# An antibody Fv against a DUF2187 domain-containing protein

This site poses a problem of mixed chemistry. A run of acidic loop residues lies near an exposed strand and a small hydrophobic patch, so a binder must accommodate negative charge, backbone hydrogen bonding and nonpolar surface at once. The target is a DUF2187 domain-containing protein from Bacillota, possibly just one domain of it.

Target sequence: MDIFYDPGKKIKVTFTDNQTLVGIVDHWTSAIDSEDGVQELTIMPVDGEFKDQLVNFNENEVEKIEIIK

Starting Fv: VH: EVQLQESGPSLVKPSQTLSLTCSVTGVSVTDAEGNWIRKFPGNKFEYMGYIYPDGSTYYNPSLKSRISFTRDTSKNQFYLKLNSVTTEDTATYYCAIRRGSIWGAGTTVTVSS VL: DVVMTQSPVSLPVSLGDQASISCRSSQSLPPNPRYALLHWFLQKPGQSPKLLIYKANRRASGVPDRFSGSGSGTDFTFKISRVEAEDLGVYFCFQPRGPLSTFGGGTKLEIK

The two are predicted to dock like this:
Amino acid sequence: MDIFYDPGKKIKVTFTDNQTLVGIVDHWTSAIDSEDGVQELTIMPVDGEFKDQLVNFNENEVEKIEIIK
Amino acid sequence: EVQLQESGPSLVKPSQTLSLTCSVTGVSVTDAEGNWIRKFPGNKFEYMGYIYPDGSTYYNPSLKSRISFTRDTSKNQFYLKLNSVTTEDTATYYCAIRRGSIWGAGTTVTVSS
Amino acid sequence: DVVMTQSPVSLPVSLGDQASISCRSSQSLPPNPRYALLHWFLQKPGQSPKLLIYKANRRASGVPDRFSGSGSGTDFTFKISRVEAEDLGVYFCFQPRGPLSTFGGGTKLEIK
């Protein structure tokens, strides 16, 4: 699953355990650039438990991603 | 094996533009994020910014008015241009990929009259 | 902006000693290590930096198990269980944050 989103995009991420986060994309890391060999996405959550704290996750943790206007 | 090598002038006069080249082997610049980092005298690092695999660029705001990155995909190189340099830009300049896990050897640039 | 404060600035050791280096972030990083973006680098004299620990507690490929990292929130620790001569140099913590990524001020590990 491709998880590339430009920095600054607001997205809703649904994880494979059905948890969700809404945040602003900070950085995308390609599988080649990742120390773990998988695509990664770092977001800044806009609400909830991790508000204003960078959250990093990889492509295997993601069920779907939706752009939010 | 992935390798990076910086090249460019070792001495630049104030008010001039510093231009540096990062030559990359072992991975395409279209597949890896290119980063520029500099180290000032006194062990102080500054992250300057990066160029994404798709060619889009993101800069440290402290440098944004003076800095630009470009690349040449046929030569597998990416470039740093820093305008209007002062003695405060004297540093060792590194290119890096993989968010700084693979670095070039660094090139020392002195800005002086 | 996130400020990374390292201590000590200089750490004299004897070979075989344990070494411990602290890095404090001005803003909290997620308490779960899975989410913490905090890396440790070593720069030996005349060499470029080398990644040792990524995501707070994961060893990079080829890094000996005498190196370890831990911590969460604002406080992170890097440890060497038994210092060897090849470990001497300056250690830096690093917090990725897009183009605002920041390094700590460094800790020089040197022989006493």

All structures and outcomes here come from computation, not measurement. Binder residues are marked HC (heavy chain) or LC (light chain), and unmarked residues belong to the target. Numbering is sequential along each chain, not by an antibody scheme. Each candidate is compared with the best design so far, the parent sequence, and replaces it only where stated.

## The first loops and HC CDR-H2

HC A32->V + LC Y35->F is computed to be favorable. In CDR-H1, valine packs against target D33, which alanine hardly reaches. In CDR-L1, LC Y35 rests on N56, whereas LC F35 lies against F50 and V55 and forms a backbone-to-backbone hydrogen bond with N56. Shedding the hydroxyl plausibly suits this nonpolar patch, though either substitution could supply the gain. Both enter the parent sequence.

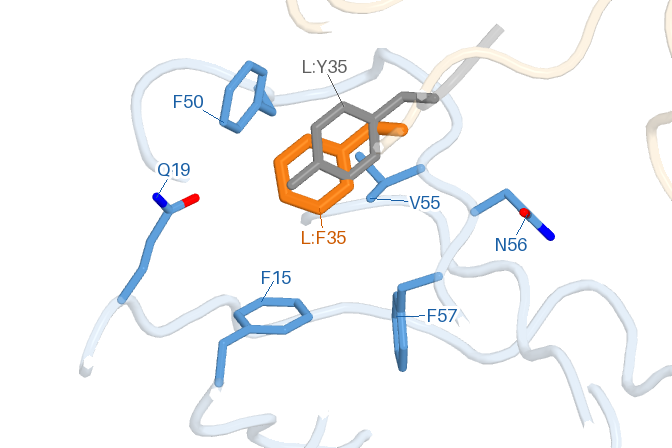
LC Y35->F near target F50, V55 and N56, with the old side chain gray, the new one orange and target residues blue. In every panel, a dashed line is a polar contact in that particular model; some don't hold up in repeat predictions, and the text doesn't count them.

HC D31->E + LC G98->S is predicted to diminish binding sharply. The longer CDR-H1 acid keeps its contact with I32 and adds a backbone hydrogen bond to S30. In CDR-L3, serine trades glycine's backbone bond to D26 for bonding and packing with H27, while HC R99 loses H27 and pairs with E35 and E40. The serine may disrupt the arrangement around this histidine.

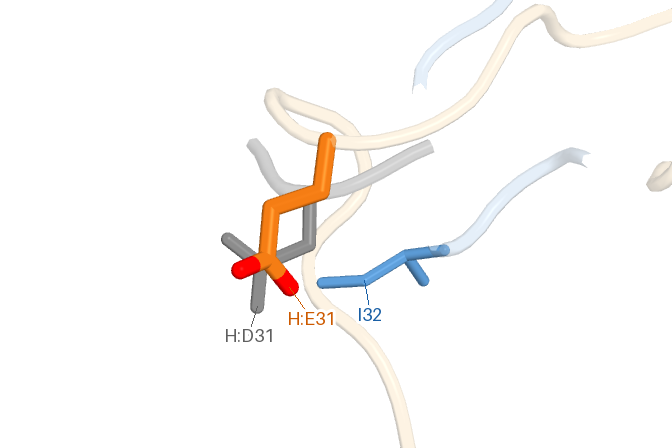
HC D31->E beside target I32.

For HC Y52->R + LC R34->Y, the computed effect is strongly unfavorable. HC Y52 in CDR-H2 covers F4, P7 and H27 and hydrogen-bonds to the W28 backbone. Arginine retains only F4 and adds a salt bridge to D6. In CDR-L1, tyrosine gives up salt bridges to D17 and E61. One new charge pair apparently cannot repay these losses.

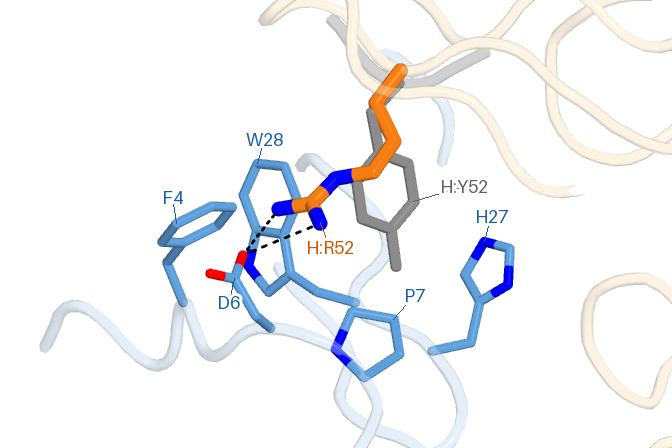
HC Y52->R among target F4, D6, P7, H27 and W28.

## The acidic loop and the hydrophobic patch

LC Y54->T + LC R97->H is computed to be roughly neutral, so the parent sequence stays. Framework residue LC Y54 packs on E35 and D36 and hydrogen-bonds to D36; threonine only grazes E35, and the LC K55 salt bridge to D36 disappears. In CDR-L3, histidine preserves the L54 contact and adds a hydrogen bond to D26. Gain and loss may cancel, or both may be small.

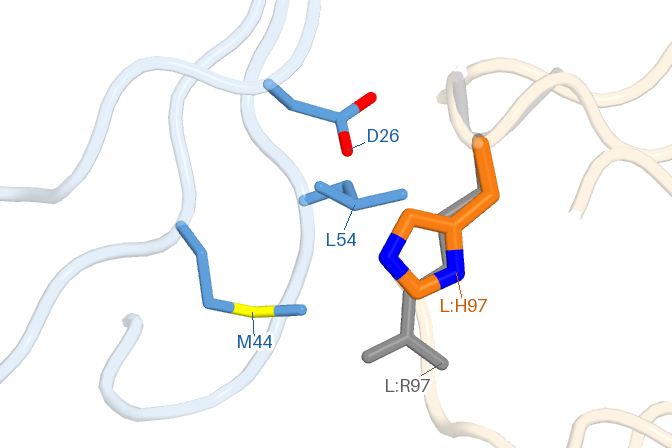
LC R97->H with target D26, M44 and L54.

LC P30->G + LC P31->W is predicted to diminish binding. LC P30 nestles against F50, Q53 and L54, and glycine largely vacates that spot. Tryptophan keeps the F50 contact of LC P31, adding V55 and a backbone bond with L54. Removing two prolines may loosen CDR-L1 more than the large ring can compensate for.

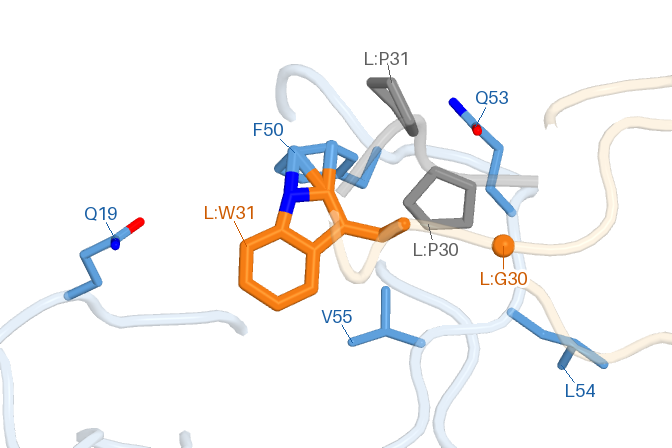
LC P30->G + LC P31->W near target F50, Q53, L54 and V55.

The pair HC Y58->M + LC F35->L is computed to be unfavorable. HC Y58 in CDR-H2 lies against P7, and LC F35 engages F50, V55 and N56. Neither replacement holds a steady target contact, suggesting that hydrophobicity without the ring's shape and reach is insufficient.

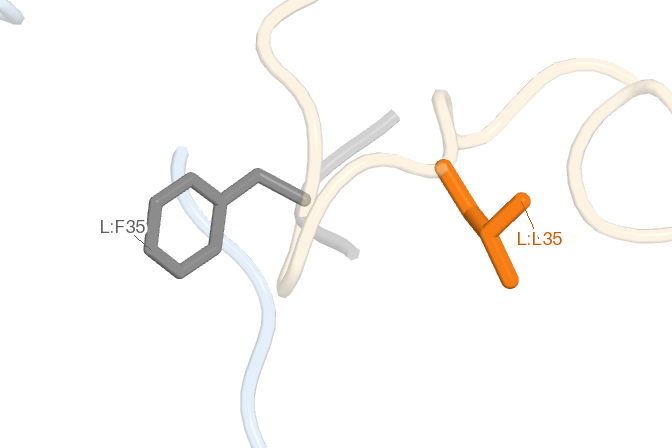
LC F35->L, with the old binder laid onto the new pose and no target residue close enough to draw.

With HC P53->H + LC R97->D, predicted binding diminishes. The CDR-H2 histidine keeps proline's W28 contact and adds F4, but HC Y58 leaves P7. Aspartate nearly loses L54, which both arginine and histidine reach. A short carboxylate is probably a poor partner for that leucine.

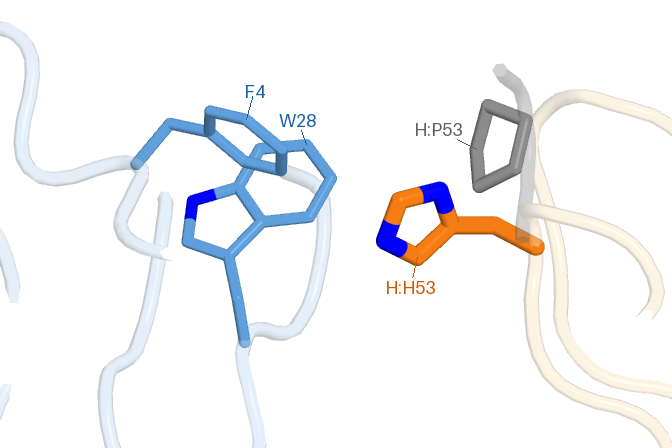
HC P53->H beside target F4 and W28.

HC Y58->R + LC Y54->T is computed to be highly unfavorable. Arginine still touches P7, and threonine replaces tyrosine's contacts with a hydrogen bond to E35. Elsewhere, HC R99 loses H27 and HC S101 loses E35. Since the same threonine appears in a neutral candidate, suspicion falls on HC R58, although the different partner substitution there prevents a clean attribution.

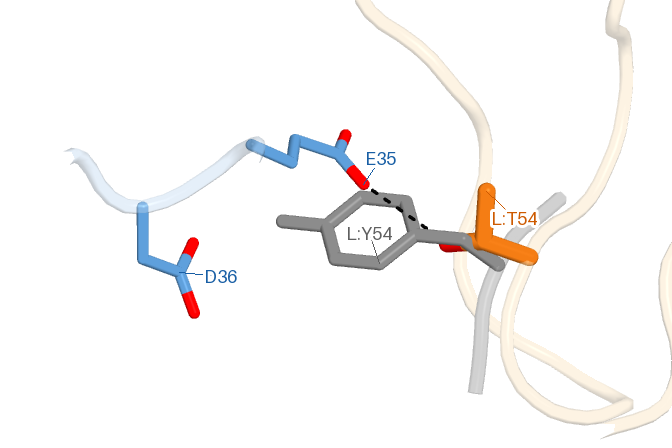
LC Y54->T beside target E35 and D36.

## CDR-H3 and CDR-L1

HC V32->A + HC R98->G is predicted to diminish binding. HC R98 in CDR-H3 hydrogen-bonds to the backbones of I32 and S34, bonds to and packs on D33, and forms a salt bridge with E35. Glycine abandons this network, and alanine gives up valine's packing on D33. Both substitutions likely weaken the hold on the same acidic loop.

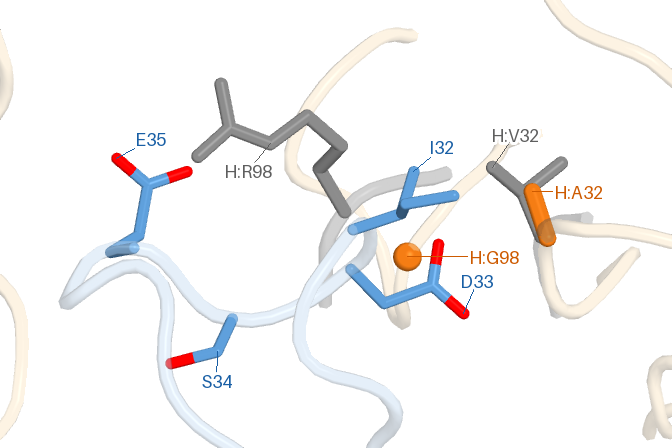
HC V32->A + HC R98->G along target I32, D33, S34 and E35.

LC P30->Y + LC F35->L also comes out unfavorable in the computation. Tyrosine merely brushes Q53 and leucine N56, so neither position covers F50 any longer. Glycine and tyrosine both lose proline's packing, which suggests that LC position 30 depends on shape more than bulk.

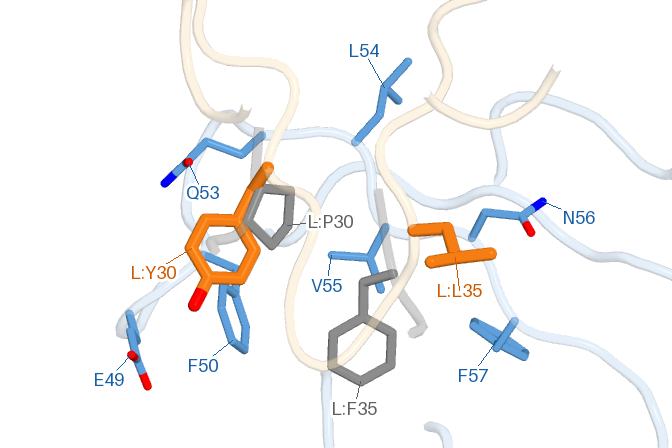
LC P30->Y + LC F35->L near target F50, Q53, L54, V55 and N56.

A large drop in binding is predicted for HC R98->P + LC F35->Y. Proline still packs on D33 but lacks both arginine's charge and its hydrogen-bond donors. The restored tyrosine loses F50, V55 and the backbone bond to N56. Two separate parts of the site lose contacts together, which may explain the size of the drop.

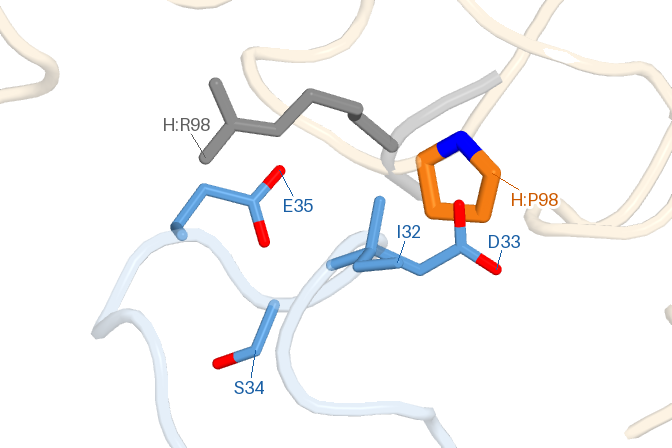
HC R98->P along target I32, D33, S34 and E35.

HC I97->T + LC S61->N is computed to be unfavorable. The CDR-H3 position hardly meets D33 before or after, and in CDR-L2 only a faint E35 contact disappears. These direct contacts explain little. An indirect shift of CDR-H3 is possible, since HC R98 loses its bond to I32 and HC R99 leaves H27.

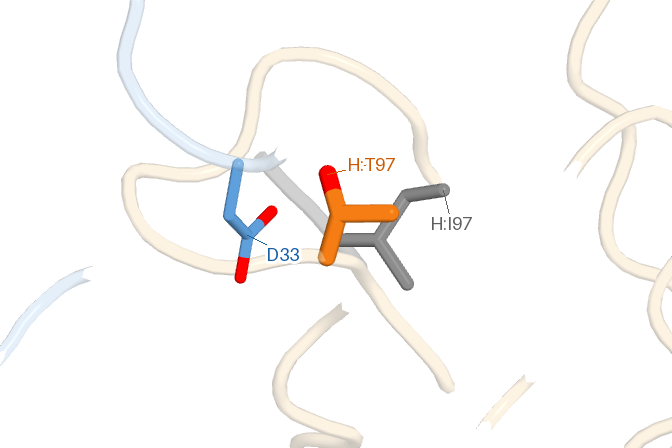
HC I97->T near target D33.

## Around H27 and the edges of the site

HC E33->Y + HC Y52->F is predicted to diminish binding severely, and the complex cannot be placed with confidence. In the parent sequence, HC E33 in CDR-H1 hydrogen-bonds to H27 and, through its backbone, to D33, while HC Y52 bonds to the W28 backbone. Losing a carboxylate and a hydroxyl could undo this polar anchoring, but there are no reliable new contacts to examine.

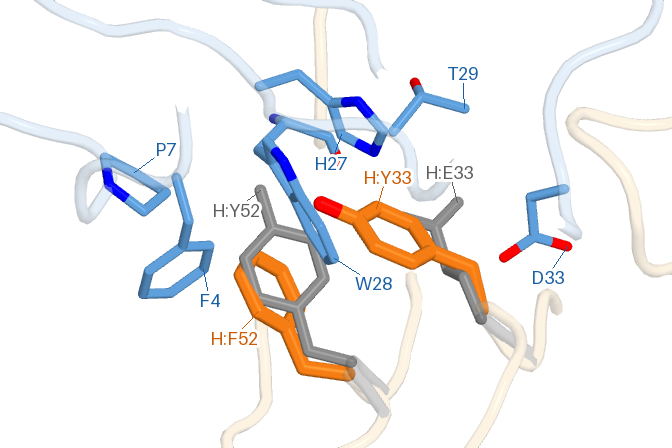
HC E33->Y + HC Y52->F laid onto the parent's pose, near target F4, P7, H27, W28 and D33.

The computation finds HC D31->Y + LC Y54->W strongly unfavorable. HC Y31 keeps I32 and adds a backbone bond to S30. Tryptophan still packs on E35 and D36, but the hydrogen bond to D36 and the LC K55 salt bridge to it vanish. The neutral candidate with LC T54 loses those too, so they hardly explain this result. Both replacements of HC D31 accompany large declines, though neither is tested alone.

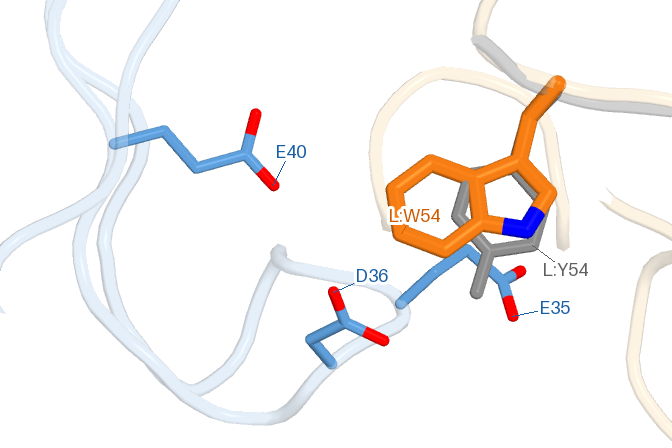
LC Y54->W beside target E35, D36 and E40.

HC R99->K + LC R58->N is predicted to diminish binding. In CDR-H3, lysine keeps the H27 hydrogen bond and T29 contact but loses arginine's packing on H27 and D33. In CDR-L2, asparagine forfeits a salt bridge to D36. Both the flat guanidinium group and the charge pair may matter.

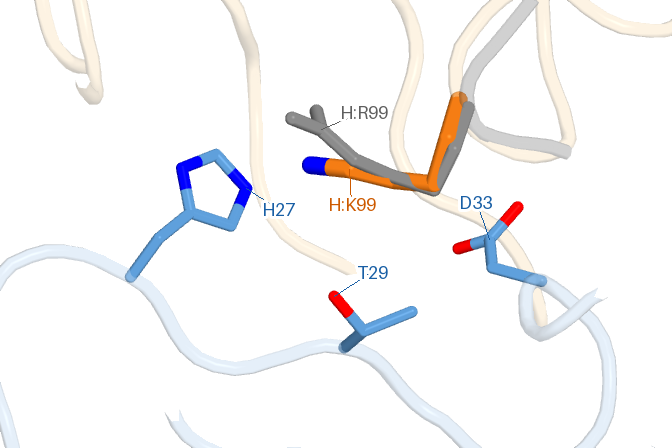
HC R99->K with target H27, T29 and D33.

LC P31->S + LC A56->V is predicted to boost binding. Serine gives up proline's packing on F50 and only skims Q53, while the CDR-L2 position has no steady target contact as alanine or valine. The contacts do not explain the gain, which might come from loop conformation. Both substitutions enter the parent sequence.

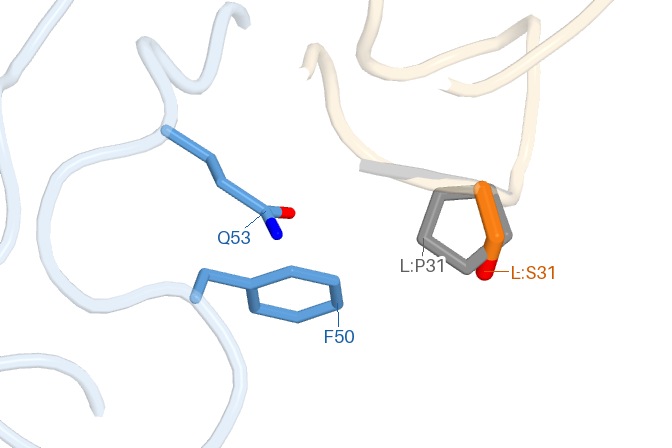
LC P31->S near target F50 and Q53.

## What the predictions favor

The best design carries HC A32->V + LC P31->S + LC Y35->F + LC A56->V. It is computed to be far more favorable than the start, with a confidently modelled interface.

Final Fv: VH: EVQLQESGPSLVKPSQTLSLTCSVTGVSVTDVEGNWIRKFPGNKFEYMGYIYPDGSTYYNPSLKSRISFTRDTSKNQFYLKLNSVTTEDTATYYCAIRRGSIWGAGTTVTVSS VL: DVVMTQSPVSLPVSLGDQASISCRSSQSLPSNPRFALLHWFLQKPGQSPKLLIYKVNRRASGVPDRFSGSGSGTDFTFKISRVEAEDLGVYFCFQPRGPLSTFGGGTKLEIK

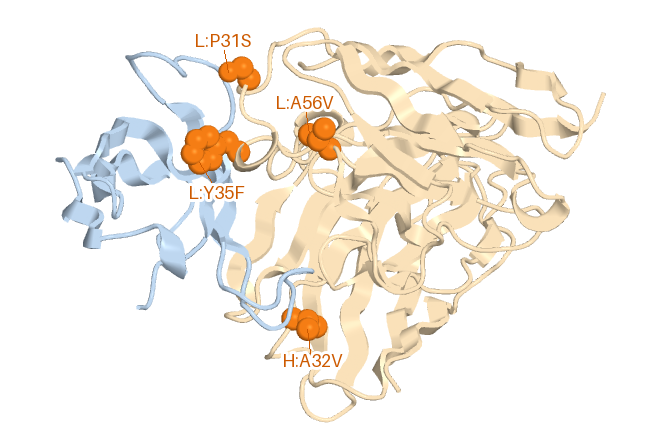
The final complex, with the target pale blue, the binder pale orange and side chains that differ from the start as orange spheres.

Because substitutions come in pairs, preferences at single positions remain inferences. Around H27 and W28, the predictions favor the carboxylate of HC E33, the ring and hydroxyl of HC Y52, and arginine at HC 99, with HC Y58 against P7 and LC G98 near D26. The acidic loop suits HC R98, with its backbone-directed hydrogen bonds, alongside HC V32 and the short HC D31. Positive charge at LC K55, LC R58 and LC R34 meets D36, E40 and E61. The patch of F50, L54 and V55 suits compact LC P30 and nonpolar, aromatic LC F35.

The predictions argue against removing the CDR-H3 arginines, enlarging HC D31, replacing LC F35 with leucine or tyrosine, or putting aspartate at LC 97. They also disfavor trading the CDR-H2 tyrosines for arginine, however acidic the target looks overall.